Reading side-chain swaps in a nanobody

The target is a restriction endonuclease type IV Mrr domain-containing protein from unclassified Acidobacteriota.

Target sequence: MLTAAVIGTYGEVHATAWLRANGWRCYRNTQLPGATDIEAAAGTRSLLVQVKTAIWPNFPASLSGEEKRSIVARANRNQKEAWLAQLQINREGALVGSITWTKLN

Starting nanobody, numbered sequentially: QVQLVESGGGSVQAGGSLRLSCAASGVDSSISDLGWFRQAPGKQREFVAAINLEVGIPYYADSVKGRFTITRDNAKNTMYLQMDSLKPEDTAVYYCNADKNGYFWSEGGYWGQGTQVTVSS

Structure prediction before any mutation:
């Protein structure tokens, strides 16, 4: 059964997997409401990543204005990049297509 | 305490196959992923393949996609890396890794001692 929470978990895992496969050290933030979903670093770059996931053929949401302002403010305050990852999964949790990455600041 | 023991390394000719094993003990809920890294002489350690333990998704570096397959036997707490169509560029020491998840950067993960893979032309 794929609840919204489980769909979100699959999406965050796929985004983390992509980052690790591409040389980023990263982890999922599973504890704090309103915190960024993933934090990542490679070399001198540090990222705050928000993830939006949908089950194909539905499209993942964009960030609300409030969500975007919040992550961008936190990223700027800490001299980090803010990013949105949008992706689709099938009902088995497998990635459909590729992840769309959008820099927010 | 996590302990990781690799086996299955060796020498093969290009185009050949090897299967690496990683026996993992002490893996608990603090470990997010099990995987493989490799290091060739004079190069930095690089990611090869891993499995996320929460949802079971395997993932691979681009250089090995389609040639390597990572699997896990939960009953034996053993992870395998099937390496097919091996190339001389795959020559390296291969390390098993257990990575922690949480509010930490991926510090404090666990590494095996490594197993040598040599692919000759």
């Amino acid at each position: 059964m794929l609840t919204a929470a489980v769909i979100g978990t699959y999406g965050e895992v796929h985004a983390t997997a992509w980052l690790r496969a591409n040389g980023w050290r990263c982890y999922r933030n599973t504890q704090l409401p309103g915190a960024t979903d993933i934090e990542a670093a490679a070399g001198t770059r540090s990222l705050l990543v928000q993830v939006k996931t949908a089950i194909w053929p539905n499209f993942p949401a964009s960030l609300s204005g409030e969500e975007k302002r919040s992550i961008v403010a936190r990223a700027n305050r800490n001299q980090k990049e803010a990013w949105l990852a949008q992706l689709q999964i099938n009902r088995e949790g497998a990635l459909v297509g590729s992840i769309t990455w959008t820099k927010l600041n | 305490q996590v302990q990781l023991v690799e086996s299955g390394g060796g020498s093969v000719q290009a185009g050949g196959s090897l299967r690496l094993s990683c026996a993992a003990s002490g893996v608990d809920s603090s470990i997010s992923d099990l995987g493989w890294f490799r290091q060739a002489p004079g190069k930095q350690r690089e990611f090869v393949a891993a499995i996320n333990l929460e949802v079971g998704i395997p993932y691979y570096a681009d250089s090995v996609k389609g040639r390597f397959t990572i699997t896990r036997d939960n009953a034996k707490n053993t992870m395998y890396l099937q390496m097919d169509s091996l190339k001389p560029e795959d020559t390296a020491v291969y390390y098993c890794n257990a990575d922690k998840n949480g509010y930490f950067w991926s510090e404090g993960g666990y590494w095996g001692q490594g197993t040598q893979v040599t692919v000759s032309s």

All structures here are modelled, so every effect on binding is a prediction, not a measurement.

Q: The starting nanobody is the baseline. Its Ser32 grazes the target's Arg20, while its Tyr103 lies against the target's Tyr27 and hydrogen-bonds to it through the backbone. What do S32W and Y103I do?

A: They are predicted to diminish binding sharply. The model cannot place this variant reliably. Added bulk at 32 or the lost ring at 103 may be responsible.

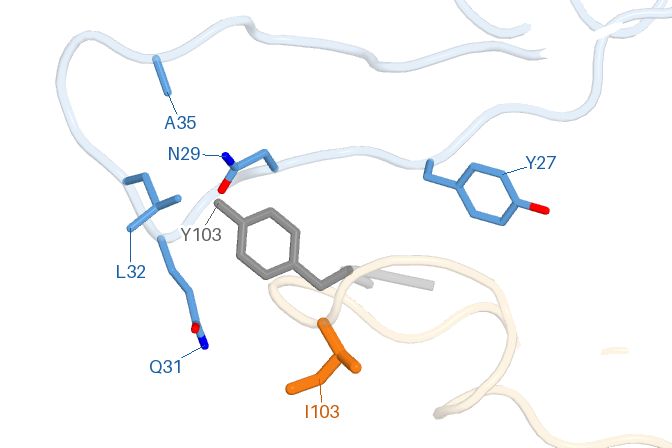
Y103I near the target's Tyr27, with the old side chain gray, the new one orange and target residues blue. In every panel, a dashed line is a polar contact in that particular model; only those that persist from model to model count as bonds in the text.

Q: What about Y59I with G102R? The binder's Tyr59 rests on the target's helix at Ala17 and Arg20, and Gly102 brushes the target's Tyr27 and Arg28.

A: Predicted binding falls steeply, and no dependable pose emerges. Isoleucine lacks tyrosine's reach, and arginine may crowd a spot that suits glycine.

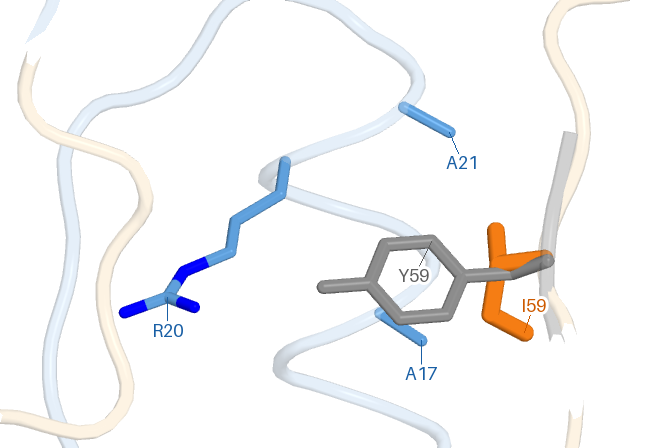
Y59I beside the target's Ala17, Arg20 and Ala21.

Q: The binder's Asp33 forms a salt bridge with the target's Arg20, and Ile57 sits against the target's Tyr10, Val13 and His14. How do D33Y and I57L fare?

A: They are expected to diminish binding greatly, leaving the pose uncertain. One removes a charge and the other moves a side-chain branch, and either could matter.

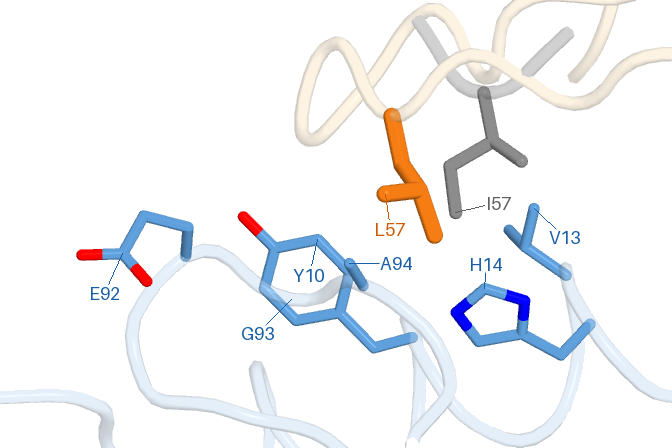
I57L with the target's Tyr10, Val13 and His14.

Q: In CDR3, Asp99 lies against the target's Arg20 and pairs with its charge, while Phe104 just reaches the target's Tyr27. What follows from D99L and F104W?

A: This variant is predicted to boost binding and becomes the baseline. The pose shifts: Leu99 touches Arg20 without a salt bridge, Trp104 settles on the target's Trp24 and Arg25, and the binder's Trp105 leaves the target's Ala41. The larger ring plausibly buries more surface, though its contribution is not isolated.

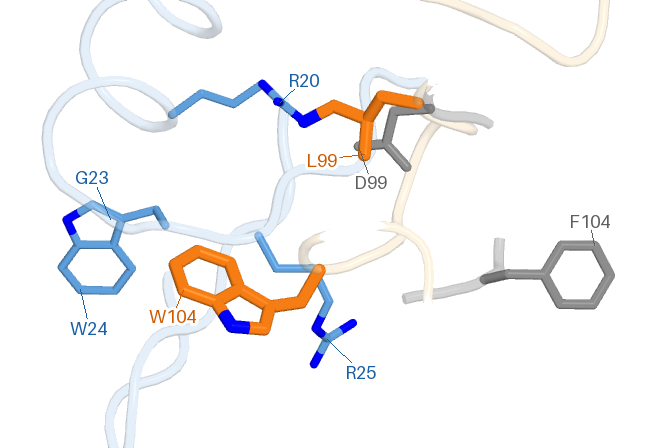
F104W and D99L near the target's Arg20, Trp24 and Arg25.

Q: The binder's Tyr59 now covers the target's Ala17, Arg20 and Ala21, and Trp104 covers the target's Trp24 and Arg25. What happens with Y59D and W104M?

A: The prediction is much diminished binding, with no trustworthy placement. Both swaps remove an aromatic ring, probably giving up broad contact.

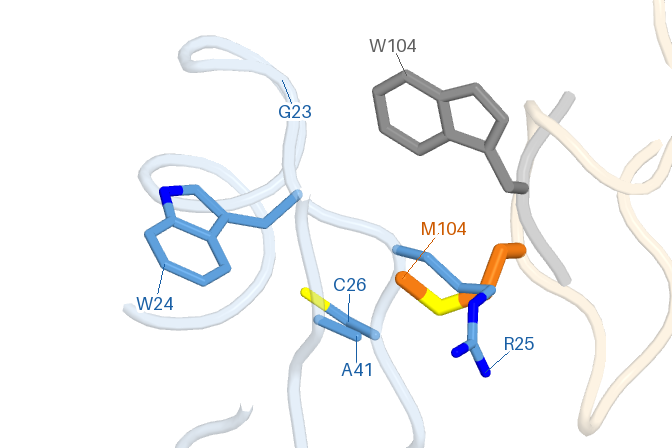
W104M near the target's Trp24 and Arg25.

Q: And I57R with W104E? Ile57 meets the target's Tyr10, Val13 and His14, and Trp104 the target's Trp24 and Arg25.

A: Modelled binding drops heavily, and the complex is unresolved. Burying charges where hydrophobic side chains sat is likely costly, even with Arg25 near the glutamate.

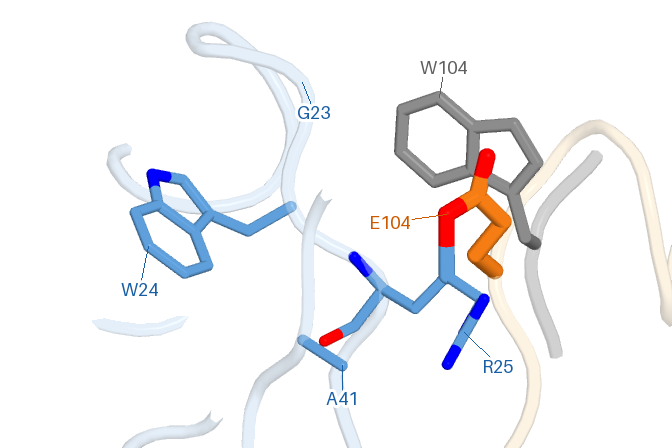
W104E near the target's Trp24 and Arg25.

Q: The binder's Val55 touches the target's Tyr10 and Val13, while Ser106 has no lasting target contact. What do V55L and S106N bring?

A: A predicted boost in binding, so both enter the baseline. Leu55 also reaches the target's Thr9, and Asn106 makes no stable contact. Wider coverage of the helix may help, but the swaps cannot be judged separately.

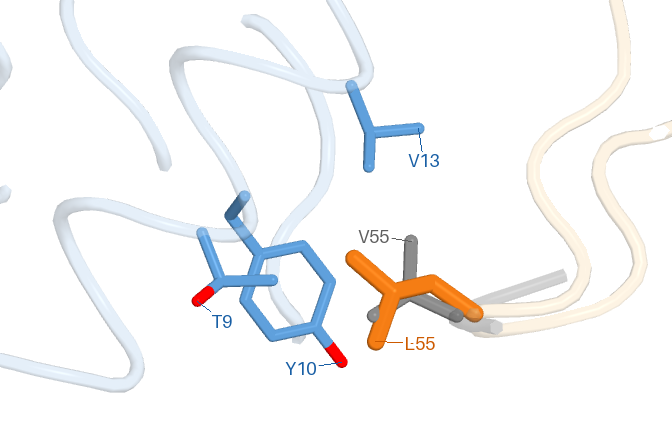
V55L against the target's Thr9, Tyr10 and Val13.

Q: Asp33 pairs with the target's Arg20, and Tyr59 spans the target's Ala17, Arg20 and Ala21. How does the binder take D33E and Y59M?

A: Its binding is predicted to diminish severely, with no reliable pose. Keeping the charge at 33 and a hydrophobic group at 59 is not enough, so shape probably counts too.

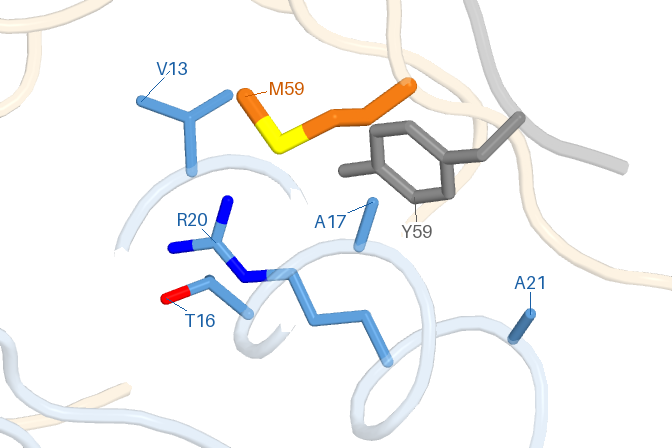
Y59M by the target's Ala17, Arg20 and Ala21.

Q: The binder's Leu55 contacts the target's Thr9, Tyr10 and Val13, and Gly102 now makes a backbone-to-backbone hydrogen bond with the target's Cys26. What of L55I with G102R?

A: The pair is predicted to diminish binding substantially. In a shifted pose, Ile55 misses Thr9, and Arg102 only skims the target's Tyr27, Arg28 and Gln31, without the backbone bond. The binder's Asn101 also loses the target's Arg20 and Tyr27. Glycine may be what lets this loop approach the strand closely.

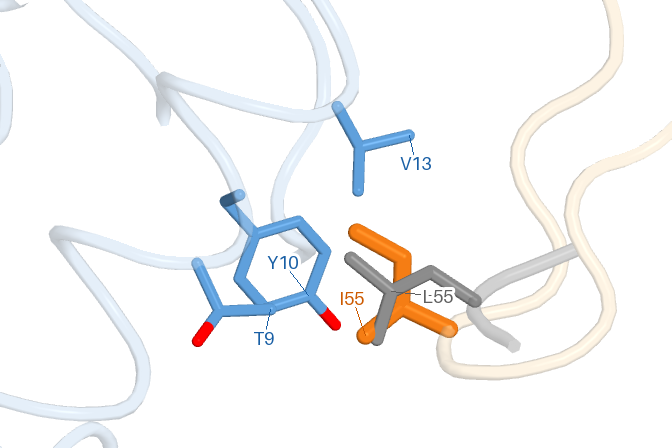
L55I against the target's Thr9, Tyr10 and Val13.

Q: The binder's Tyr103 now lightly touches the target's Arg25 and Cys26, and Glu107 forms a salt bridge with Arg25. What do Y103K and E107D change?

A: Computed binding diminishes by a wide margin. Lys103 stays peripheral, Asp107 loses steady contact, and Asn101 again leaves the target's Arg20 and Tyr27, although Trp104 gains contacts. Aspartate may be too short to reach Arg25.

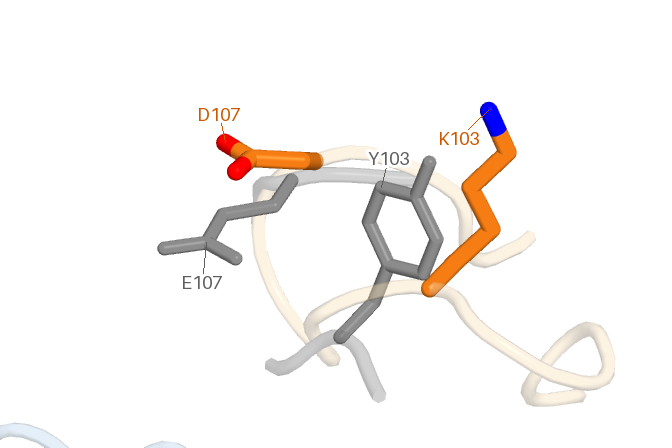
Y103K and E107D, with no target residue close enough to be drawn.

Q: What if D33Y is paired with I57S? Asp33 bridges to the target's Arg20, and Ile57 lies on the target's Tyr10, Val13 and His14.

A: Far weaker binding is predicted, and the model finds no convincing arrangement. Serine would leave the helix patch largely uncovered, though D33Y could also be responsible.

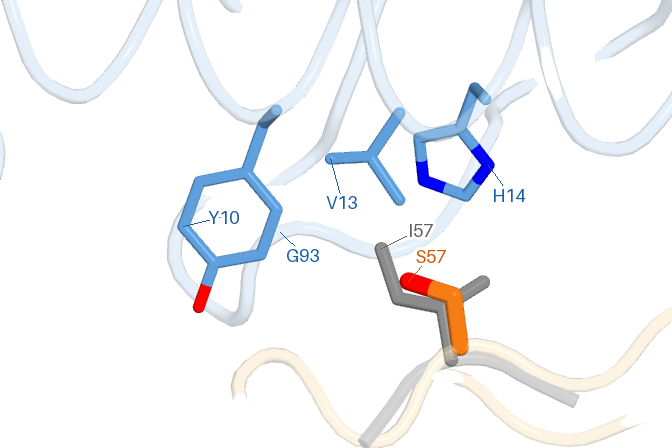
I57S near the target's Tyr10, Val13 and His14.

Q: How about D33E with L55M, replacing the binder's salt-bridge partner for Arg20 and its leucine on the target's Thr9, Tyr10 and Val13?

A: These are expected to diminish binding drastically, with the pose in doubt. Both side chains are longer and more flexible than before, which may spoil a close fit.

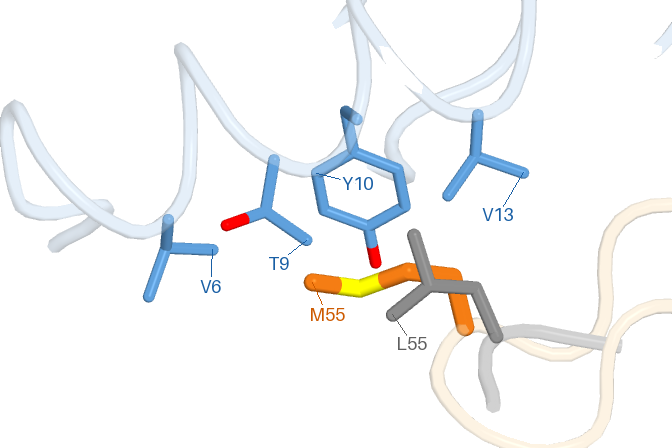
L55M near the target's Thr9, Tyr10 and Val13.

Q: Leu55 lies on the target's Thr9, Tyr10 and Val13, and Trp104 on the target's Gly23, Trp24 and Arg25. What results from L55G and W104P?

A: A large predicted loss of binding, without a credible pose. Both swaps strip away contact surface, and proline may also distort CDR3.

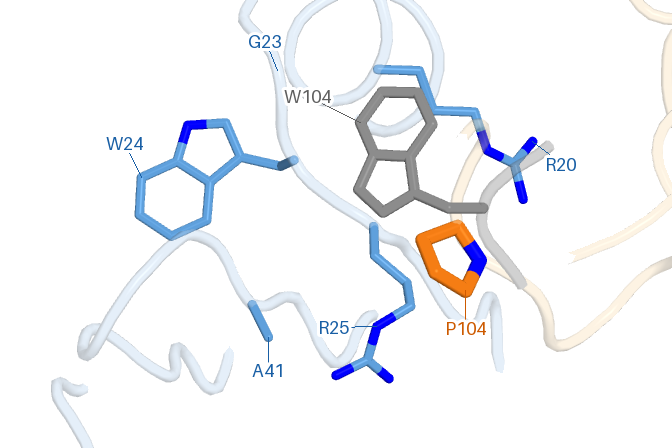
W104P near the target's Gly23, Trp24 and Arg25.

Q: The binder's Asn101 touches the target's Tyr27 and hydrogen-bonds to Arg20 and the backbone of Arg28. Leu55 still meets the target's Thr9, Tyr10 and Val13. What do L55V and N101I do?

A: Together they are predicted to diminish binding strongly. Val55 keeps all three neighbours, but Ile101 merely brushes the target's Gln31. Gly102 loses its bond to the target's Cys26, and Leu99 leaves Arg20. The lost hydrogen bonds make N101I the likelier cause.

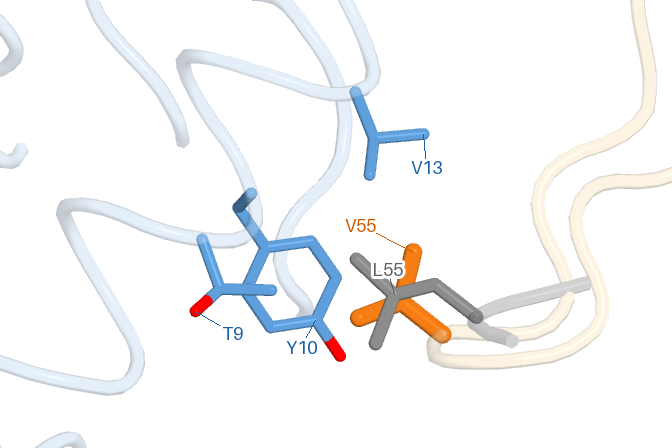
L55V against the target's Thr9, Tyr10 and Val13.

Q: The binder's Pro58 has no persistent target contact, and Leu99 leans on the target's Arg20. How do P58K and L99E fare?

A: They are predicted to boost binding, and the baseline takes both. Lys58 makes no lasting contact, while Glu99 adds a salt bridge to Arg20. The pose shifts, bringing the binder's Phe37 and Phe47 against Arg20 and letting Tyr59 hydrogen-bond to it. Asp33 loses its bridge to Arg20, and Glu54 its bridge to the target's Arg28. Glutamate seems to combine leucine's contact with a complementary charge, though P58K may contribute.

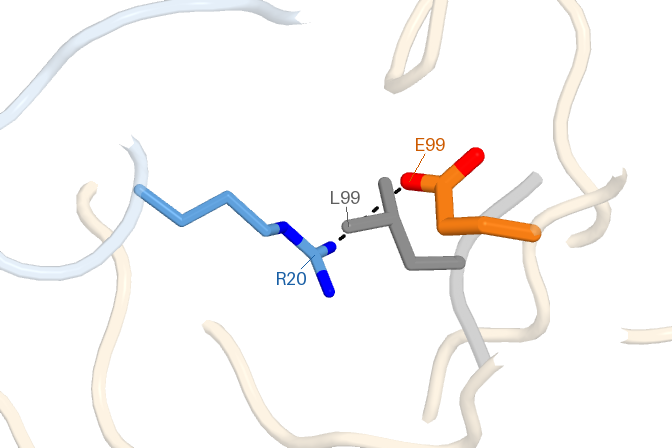
L99E beside the target's Arg20.

Q: Leu55 touches the target's Thr9, Tyr10 and Val13, and Tyr103 grazes the target's Cys26 and Tyr27. What comes of L55V with Y103R?

A: Binding is predicted to get a boost, making this the baseline. Val55 gives up Thr9, but the binder's Glu54 takes up that contact and regains its salt bridge to the target's Arg28. The smaller valine may leave Glu54 room. Arg103 is as peripheral as the tyrosine, so its contacts explain little.

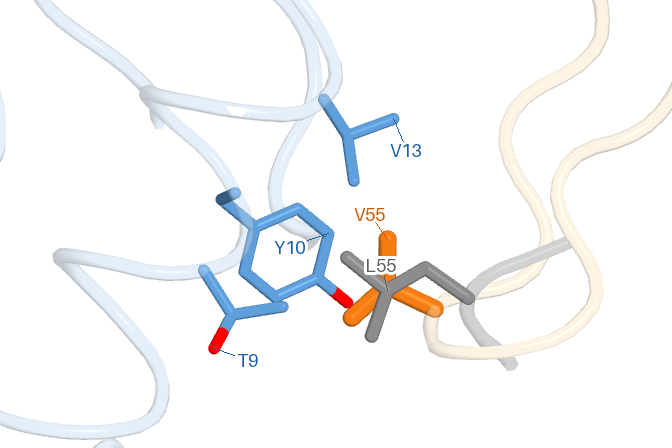
L55V with the target's Thr9, Tyr10 and Val13.

That variant is the best overall, with predicted binding far above the start and a confidently modelled interface. It carries P58K, D99E, Y103R, F104W and S106N, with position 55 back to valine.

Final nanobody: QVQLVESGGGSVQAGGSLRLSCAASGVDSSISDLGWFRQAPGKQREFVAAINLEVGIKYYADSVKGRFTITRDNAKNTMYLQMDSLKPEDTAVYYCNAEKNGRWWNEGGYWGQGTQVTVSS

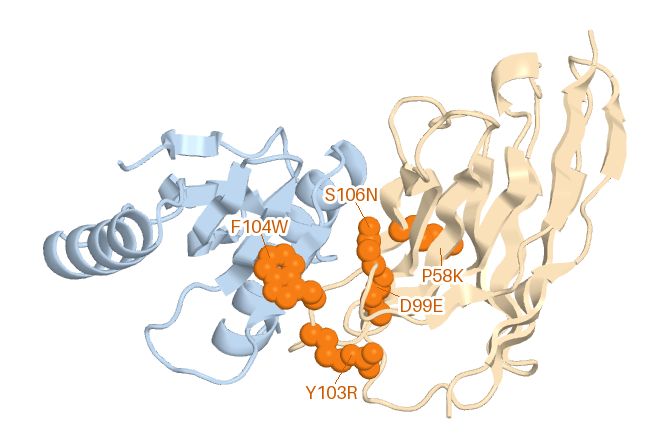
The final complex, with the target pale blue, the binder pale orange and side chains that differ from the start as orange spheres.

On the target's helix, the predictions favor branched hydrophobic side chains over Tyr10, Val13 and His14: valine or leucine at binder position 55 and isoleucine at 57. They favor surrounding the target's Arg20 with a charge partner in Glu99, hydrogen bonds from Tyr59 and Asn97, and the rings of Phe37, Phe47 and Trp105.

Along the target's strands, they favor large aromatics and close backbone pairing. In the final model, the binder's Trp104 covers Arg25 to Tyr27 and Glu39 to Ala41, while Gly102 and Trp105 bond to the backbones of Arg28 and Cys26. The binder's Glu54 and Glu107 supply long acidic side chains for Arg28 and Arg25.

The predictions argue against removing the rings at binder positions 59 and 104, replacing Ile57, enlarging Gly102, making Asn101 hydrophobic or shortening Glu107. Every variant replacing Asp33 also fares poorly, although its salt bridge is absent from the final model. Because all swaps come in pairs, these preferences remain inferences.